The target is Immunity protein 49 from Amycolatopsis sp. YIM 10.

Target sequence: MSGTDPEQMERFEAAPVLQLYYPPMELFYLLTQREDVKFNDSLANALELHKRYWTAEDERLRDPEGFVALGPLAIACLARDAGMIIEVESDYLPIHLLDGARVGEMST

Starting binder sequence: NFFKDFFKFFLIIIYYLFFKVLKRFKKLLKKKSYKKIAKKGNSSLLLFFIRVIEEDDDDDDDDDEKLAKYVKKLFFRQFSSFVKVFFFFFKKN

Folding the sequences together gives this model.
Amino acid sequence: MSGTDPEQMERFEAAPVLQLYYPPMELFYLLTQREDVKFNDSLANALELHKRYWTAEDERLRDPEGFVALGPLAIACLARDAGMIIEVESDYLPIHLLDGARVGEMST
Amino acid sequence: NFFKDFFKFFLIIIYYLFFKVLKRFKKLLKKKSYKKIAKKGNSSLLLFFIRVIEEDDDDDDDDDEKLAKYVKKLFFRQFSSFVKVFFFFFKKN
């Protein structure tokens, strides 16, 4: 019990909210406002925060939950269905889940 | 409260979108060529498939069923986390 620093507990509890759960909410908000440039900037940032969280410790490196950014992917799928051009490329955002069928047949 | 209502709307939408993404995963698994697709440039997706299949200690021989179960489990964990964040922010009041 005495080994728990309140400042450390507050930061530990805040990290997944700031890195994993808030960014998809921001993406969804920017989509509803039709802010395409800001959406793509926020998406790039969301994927960087996802990487930071899932690579911060050895245990997380091996966890398959971190291999695909499900929250940002889900919102990016919605944005693309609504006609937005997604300019971000990332291993955490697999093209075959986003919309790979049409592109993969025509080129390399 | 606008933020609370927006968050509730977000939870409904993200829940629906997770089922859409799950459907895409299932389609990809049915192609039986997902290893070839992953090899071509989706290394993170390939590692995901390999890790999930090799981590399952069950002796069943249906890799597609293993992957579908795991993806469904991840979707529930992610959605539960969003719900927990919602109650954390709105129960402090």
């Amino acid at each position: 019990m005495s080994g728990t620093d309140p400042e450390q507990m507050e930061r530990f509890e805040a990290a997944p909210v700031l890195q994993l759960y808030y960014p998809p909410m921001e993406l969804f908000y920017l989509l509803t406002q039709r802010e395409d440039v800001k959406f793509n900037d926020s998406l790039a940032n969301a994927l960087e925060l996802h990487k930071r969280y899932w690579t911060a410790e050895d245990e997380r490196l091996r966890d398959p939950e971190g291999f695909v950014a499900l929250g940002p992917l889900a919102i990016a799928c919605l944005a693309r269905d609504a006609g937005m051009i997604i300019e971000v490329e990332s291993d955490y955002l697999p093209i075959h889940l986003l919309d790979g069928a049409r592109v993969g047949e025509m080129s390399t | 409260n606008f933020f609370k209502d927006f968050f509730k709307f977000f939870l409904i939408i993200i829940y629906y979108l997770f089922f859409k993404v799950l459907k895409r995963f299932k389609k990809l698994l049915k192609k039986k060529s997902y290893k070839k697709i992953a090899k071509k440039g989706n290394s993170s997706l390939l590692l995901f498939f390999i890790r999930v299949i090799e981590e399952d200690d069950d002796d069943d021989d249906d890799d597609d069923e293993k992957l579908a179960k795991y993806v469904k489990k991840l979707f529930f964990r992610q959605f539960s986390s969003f719900v927990k964040v919602f109650f954390f922010f709105f129960k402090k009041n």

Nothing here is measured: every structure and every effect on binding comes from computational prediction.

## N42->S

The binder's loop residue N42 only grazes target P94, I95 and H96. Binding with N42->S is predicted to hold. Serine forms a hydrogen bond to the backbone of target D91, but with no clear benefit, and the substitution is not kept.

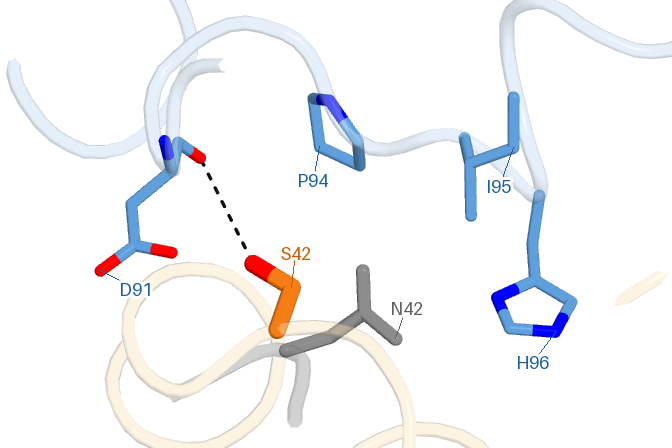
N42->S near target D91, P94, I95 and H96, with the old side chain in gray, the new in orange and target residues in blue. Here and below, any dashes link polar atoms that lie close in one sampled model; only those that persist from model to model count as bonds in the text.

## I14->V and R24->Y

In the binder's first helix, I14 packs against target I75, while R24 brushes target L97, D99 and G100. The variant carrying I14->V and R24->Y is predicted to engage the target far less strongly than the best design so far. No reliable docked arrangement emerges. Either a smaller hydrophobic side chain or the lost charge could be responsible, and both substitutions are dropped.

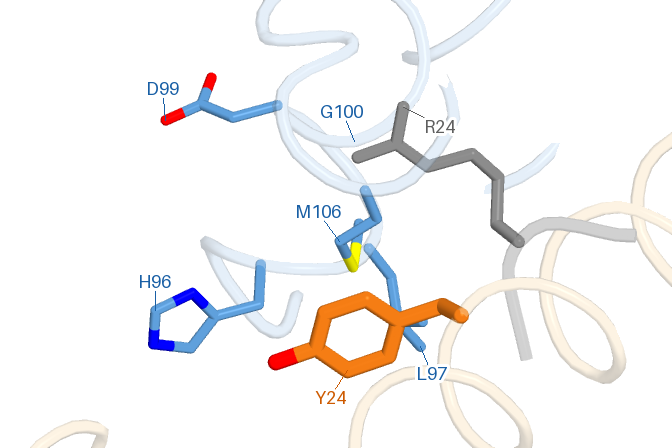
R24->Y near target H96, L97, D99 and G100.

## F9->Y

F9, in the binder's first helix, rests against target F28. Set against the best design so far, the F9->Y variant is expected to bind about equally well. Tyrosine preserves the aromatic contact, and its hydroxyl appears to be tolerated without adding anything. F9 stays.

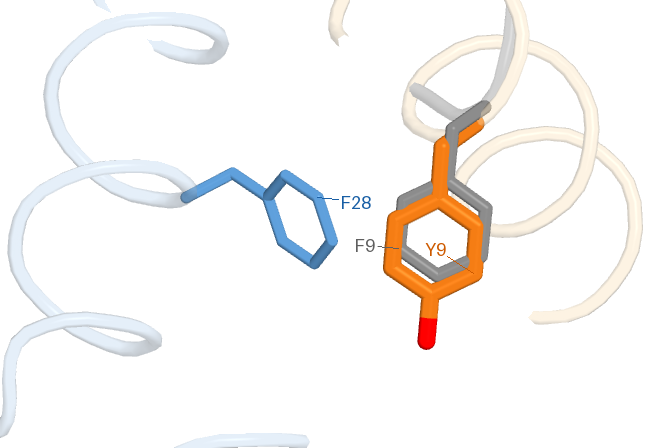
F9->Y beside target F28.

## R24->Q

Here the binder's R24, in light contact with target L97, D99 and G100, changes alone. Binding with R24->Q is predicted to worsen sharply. The binder is no longer placed with confidence, and R24 is retained. Its sparse contacts do not explain the loss, although both replacements tried so far remove a positive charge near acidic target residues.

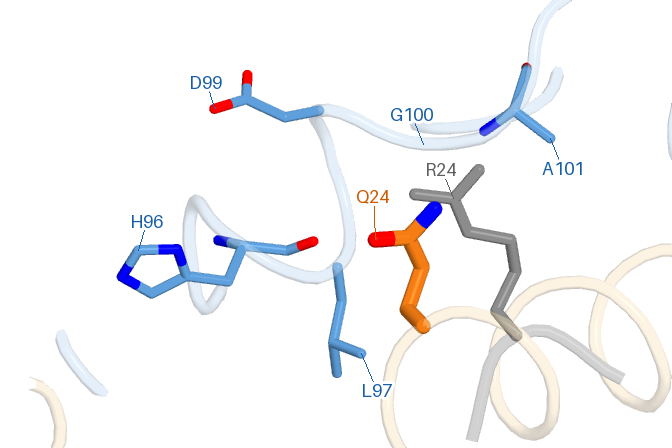
R24->Q near target H96, L97, D99 and G100.

## S43->E

S43, in the binder's third helix, lies just within reach of target D91. The S43->E variant is computed to engage the target more strongly than the best design so far, and replaces it. Glutamate makes no persistent target contact, but the neighbouring N42 now packs against target D91 and hydrogen-bonds to its backbone, while binder F89 leaves target V17. The benefit is probably indirect, perhaps a repositioning of the binder's loop.

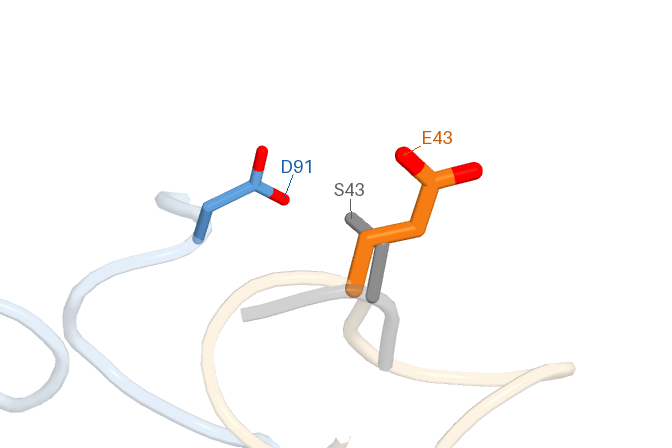
S43->E near target D91.

## F10->Y

F10, in the binder's first helix, packs against target P24, M25 and F28. Compared with the best design so far, the F10->Y variant is predicted to bind much more weakly. Tyrosine touches the same residues, but binder F18 loses contact with target A74. A hydroxyl may be costly in such nonpolar surroundings and may displace the helix. F10 stays.

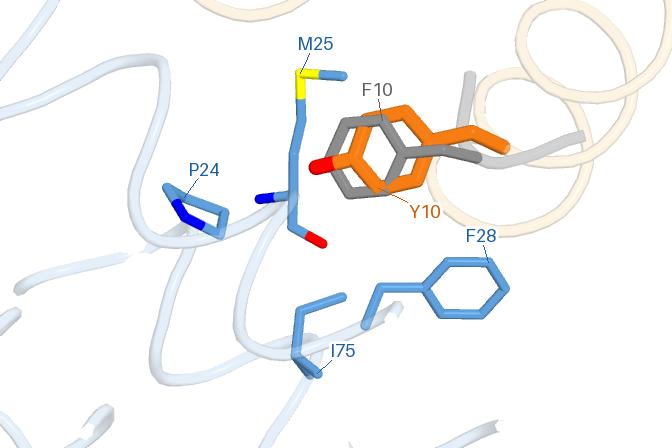
F10->Y among target P24, M25, F28 and I75.

## R51->K

From the binder's third helix, R51 hydrogen-bonds to the backbone of target R62 and lies against target P64. Binding with R51->K is expected to remain about the same. Lysine keeps the P64 contact without the hydrogen bond, suggesting that this bond contributes little. The substitution is not adopted.

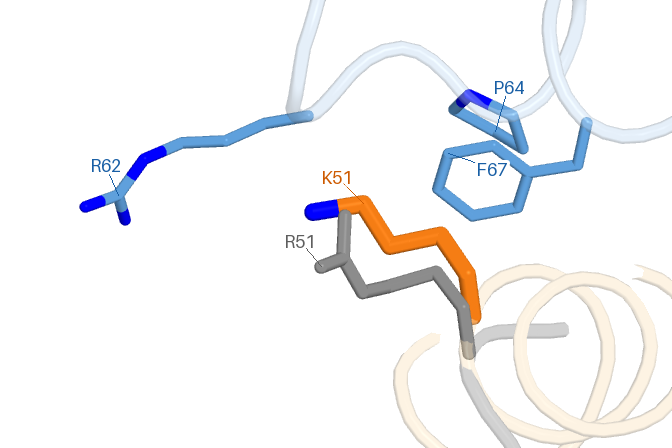
R51->K near target R62, P64 and F67.

## L28->H

L28, in the binder's first helix, contacts target H96. The L28->H variant is predicted to engage the target less strongly than the best design so far. Histidine retains that contact and adds a hydrogen bond to the H96 backbone, and binder F89 returns to target V17. These gains leave the decline unexplained, though partly burying a polar ring may carry a cost. L28 stays.

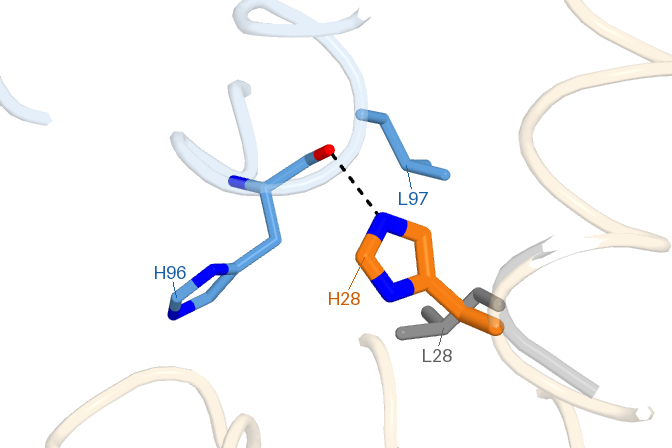
L28->H beside target H96 and L97.

## I13->L and L17->F

Along the binder's first helix, I13 meets target F28, and L17 meets target A74, I75 and L78. Relative to the best design so far, the variant with I13->L and L17->F is modelled as binding far more weakly. It finds no dependable position on the target and is discarded. Phenylalanine may be too bulky against the target helix, but its effect cannot be separated from that of I13->L.

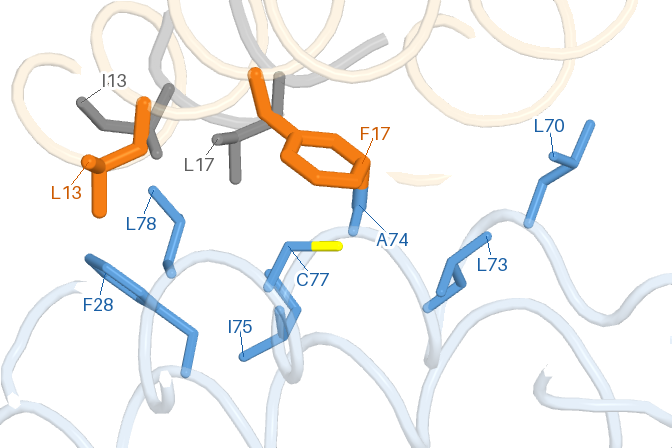
I13->L and L17->F near target F28, A74, I75 and L78.

## F10->Y and R24->L

Binder F10 sits against target P24, M25 and F28. In the current design, binder R24 is extensively engaged: it packs on target C77 and L97, forms a salt bridge with D81, and hydrogen-bonds to the backbone of L97 and L98. Binding with F10->Y and R24->L is predicted to worsen greatly. The complex cannot be modelled with confidence, and neither substitution is kept. Leucine cannot supply arginine's polar interactions, but F10->Y is already damaging alone, so leucine's share is uncertain.

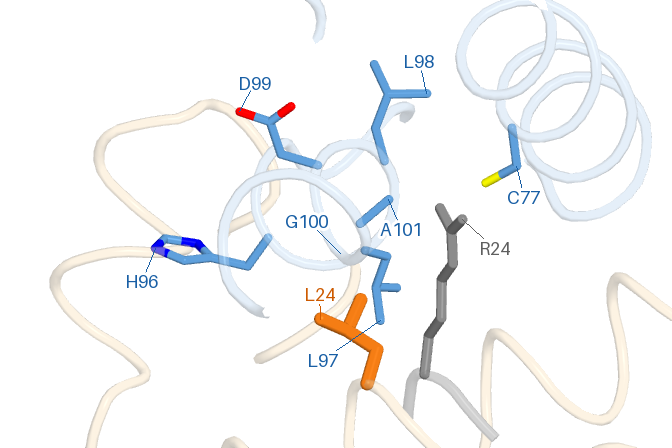
R24->L, overlaid on the earlier design's pose, near target C77, L97, L98 and G100.

## F6->L

F6, early in the binder's first helix, packs against target F28 and Y29. The F6->L variant is expected to engage the target much less strongly than the best design so far. Leucine still reaches both residues, so the loss may reflect poorer packing by a smaller, nonaromatic side chain against the two rings. F6 stays.

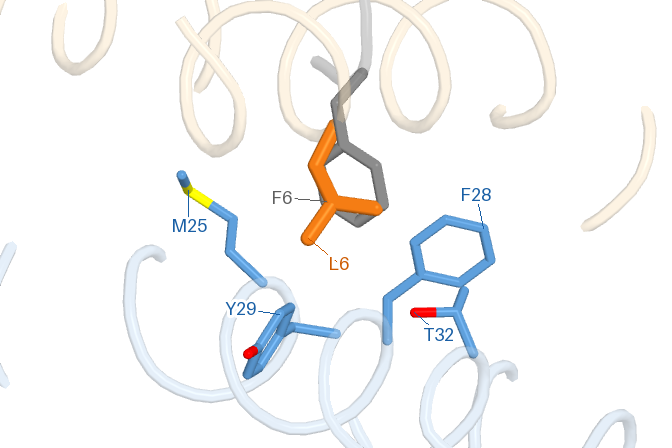
F6->L near target M25, F28, Y29 and T32.

## F89->Y

F89, in the binder's fourth helix, now has no consistent target contact. Between the F89->Y variant and the best design so far, predicted binding is about level. Tyrosine also stays clear of the target, which probably explains the indifference. The substitution is not carried forward.

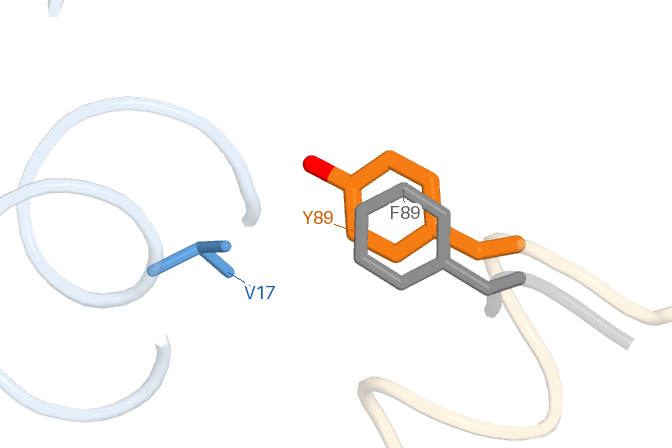
F89->Y with target V17.

## S44->N

S44, in the binder's third helix, currently touches only target D91. Binding with S44->N is predicted to improve, and this variant becomes the best design so far. Asparagine keeps the D91 contact, packs against target F67 and hydrogen-bonds to its backbone, a bond that serine makes in the starting design. The longer side chain seems better able to span the two sites.

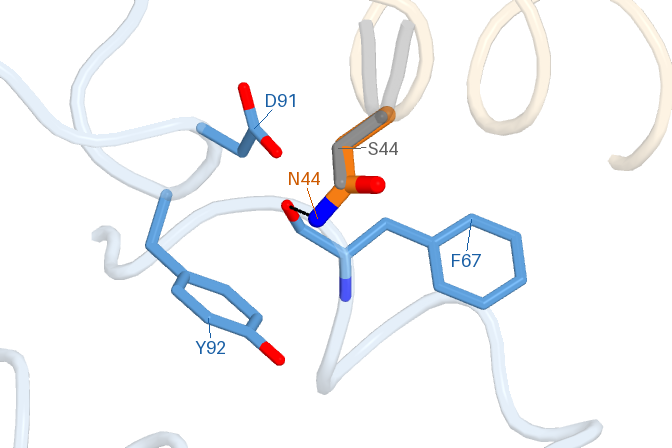
S44->N near target F67, D91 and Y92.

## F25->P and L45->N

F25, in the binder's first helix, packs against target L70 and L97, and L45, in its third, against target P94 and L97. The variant with F25->P and L45->N is computed to engage the target far less strongly than the best design so far. No credible binding mode remains, and both are rejected. Proline could disrupt the helix, and asparagine brings a polar group to a hydrophobic patch; either might suffice.

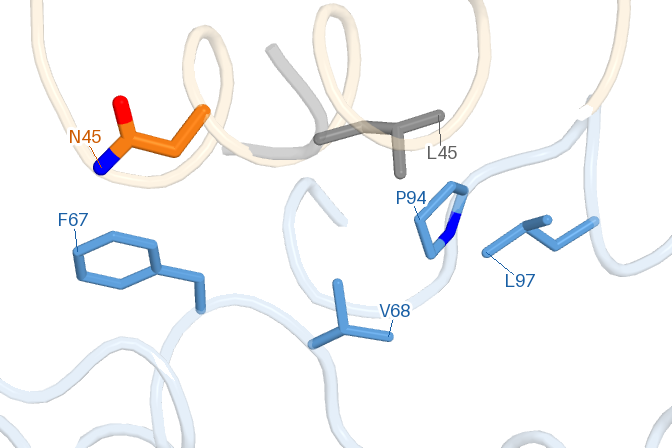
L45->N, overlaid on the earlier design's pose, near target F67, V68, P94 and L97.

## I13->T and N42->S

Binder I13 contacts target F28, while binder N42 packs against target D91 and P94 and hydrogen-bonds to the D91 backbone. Against the best design so far, the variant with I13->T and N42->S is predicted to bind more tightly, and both substitutions are kept. Threonine and serine reproduce the earlier contacts, which therefore do not explain the gain. N42->S alone is neutral in the starting design, but its neighbours have since changed, so neither substitution can be given the credit.

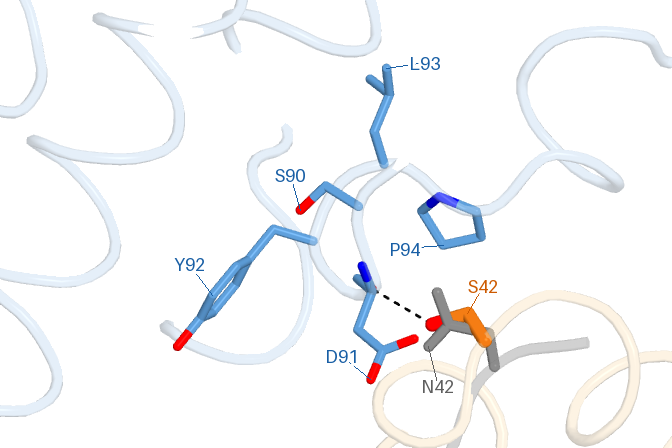
N42->S near target D91, Y92, L93 and P94.

## F25->V and F89->Q

Binder F25 spans target L70 and L97, whereas binder F89 just skims target V17. Binding with F25->V and F89->Q is predicted to worsen. Valine reaches L97 but not L70, and binder Y70 loses its hydrogen bond to the backbone of target E65. Glutamine hydrogen-bonds to target Y22, which binder V85 now also touches. Reduced packing at position 25 is a plausible cause, though it is not isolated, and the pair is dropped.

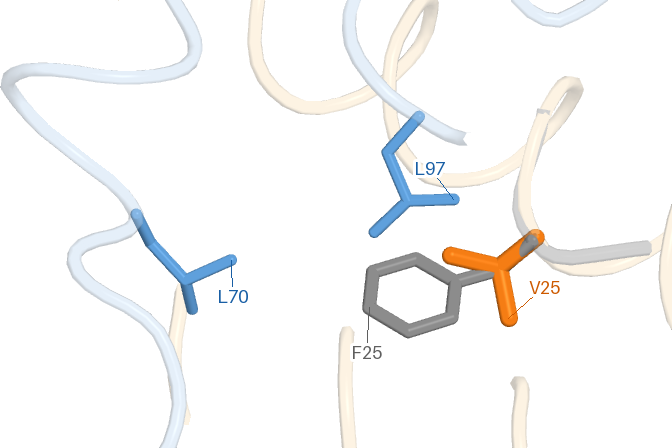
F25->V beside target L70 and L97.

## What the predictions favor

The best design overall carries I13->T, N42->S, S43->E and S44->N. It has a confidently modelled interface and is predicted to bind far better than the starting design.

Final binder sequence: NFFKDFFKFFLITIYYLFFKVLKRFKKLLKKKSYKKIAKKGSENLLLFFIRVIEEDDDDDDDDDEKLAKYVKKLFFRQFSSFVKVFFFFFKKN

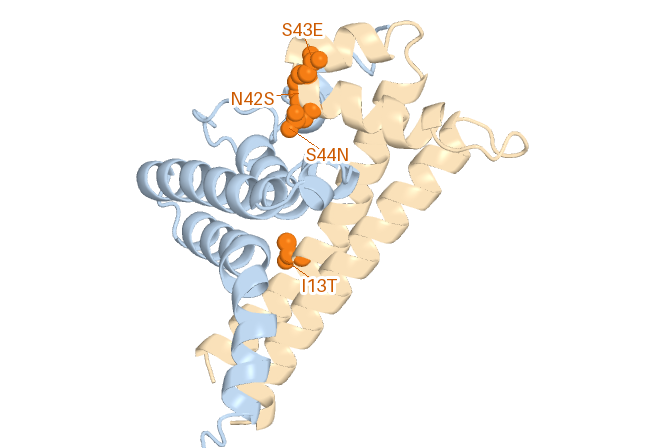
The final complex, with the target in pale blue, the binder in pale orange and side chains that differ from the start as orange spheres.

The predictions favor a largely hydrophobic first helix. Binder positions 6 and 10 prefer phenylalanine against target P24, M25, F28 and Y29. Arginine at binder position 24, which reaches target D81 and the backbone of L97 and L98, is never replaced without a large predicted loss. Binder I14, L17, F25 and L45 cover the nonpolar surface from target L70 to L78 and around L97, and appear worth keeping, although each is changed only alongside another substitution.

Near target D91 and F67, polar side chains are favored: glutamate at binder position 43, asparagine at 44, and serine or asparagine at 42. Binder positions 9 and 89 tolerate tyrosine, 51 tolerates lysine, and 13 accommodates threonine. The changes to avoid are a hydroxyl on F10, a smaller aliphatic residue at 6, histidine at 28 and loss of R24. An extra hydrogen bond does not by itself bring better predicted binding.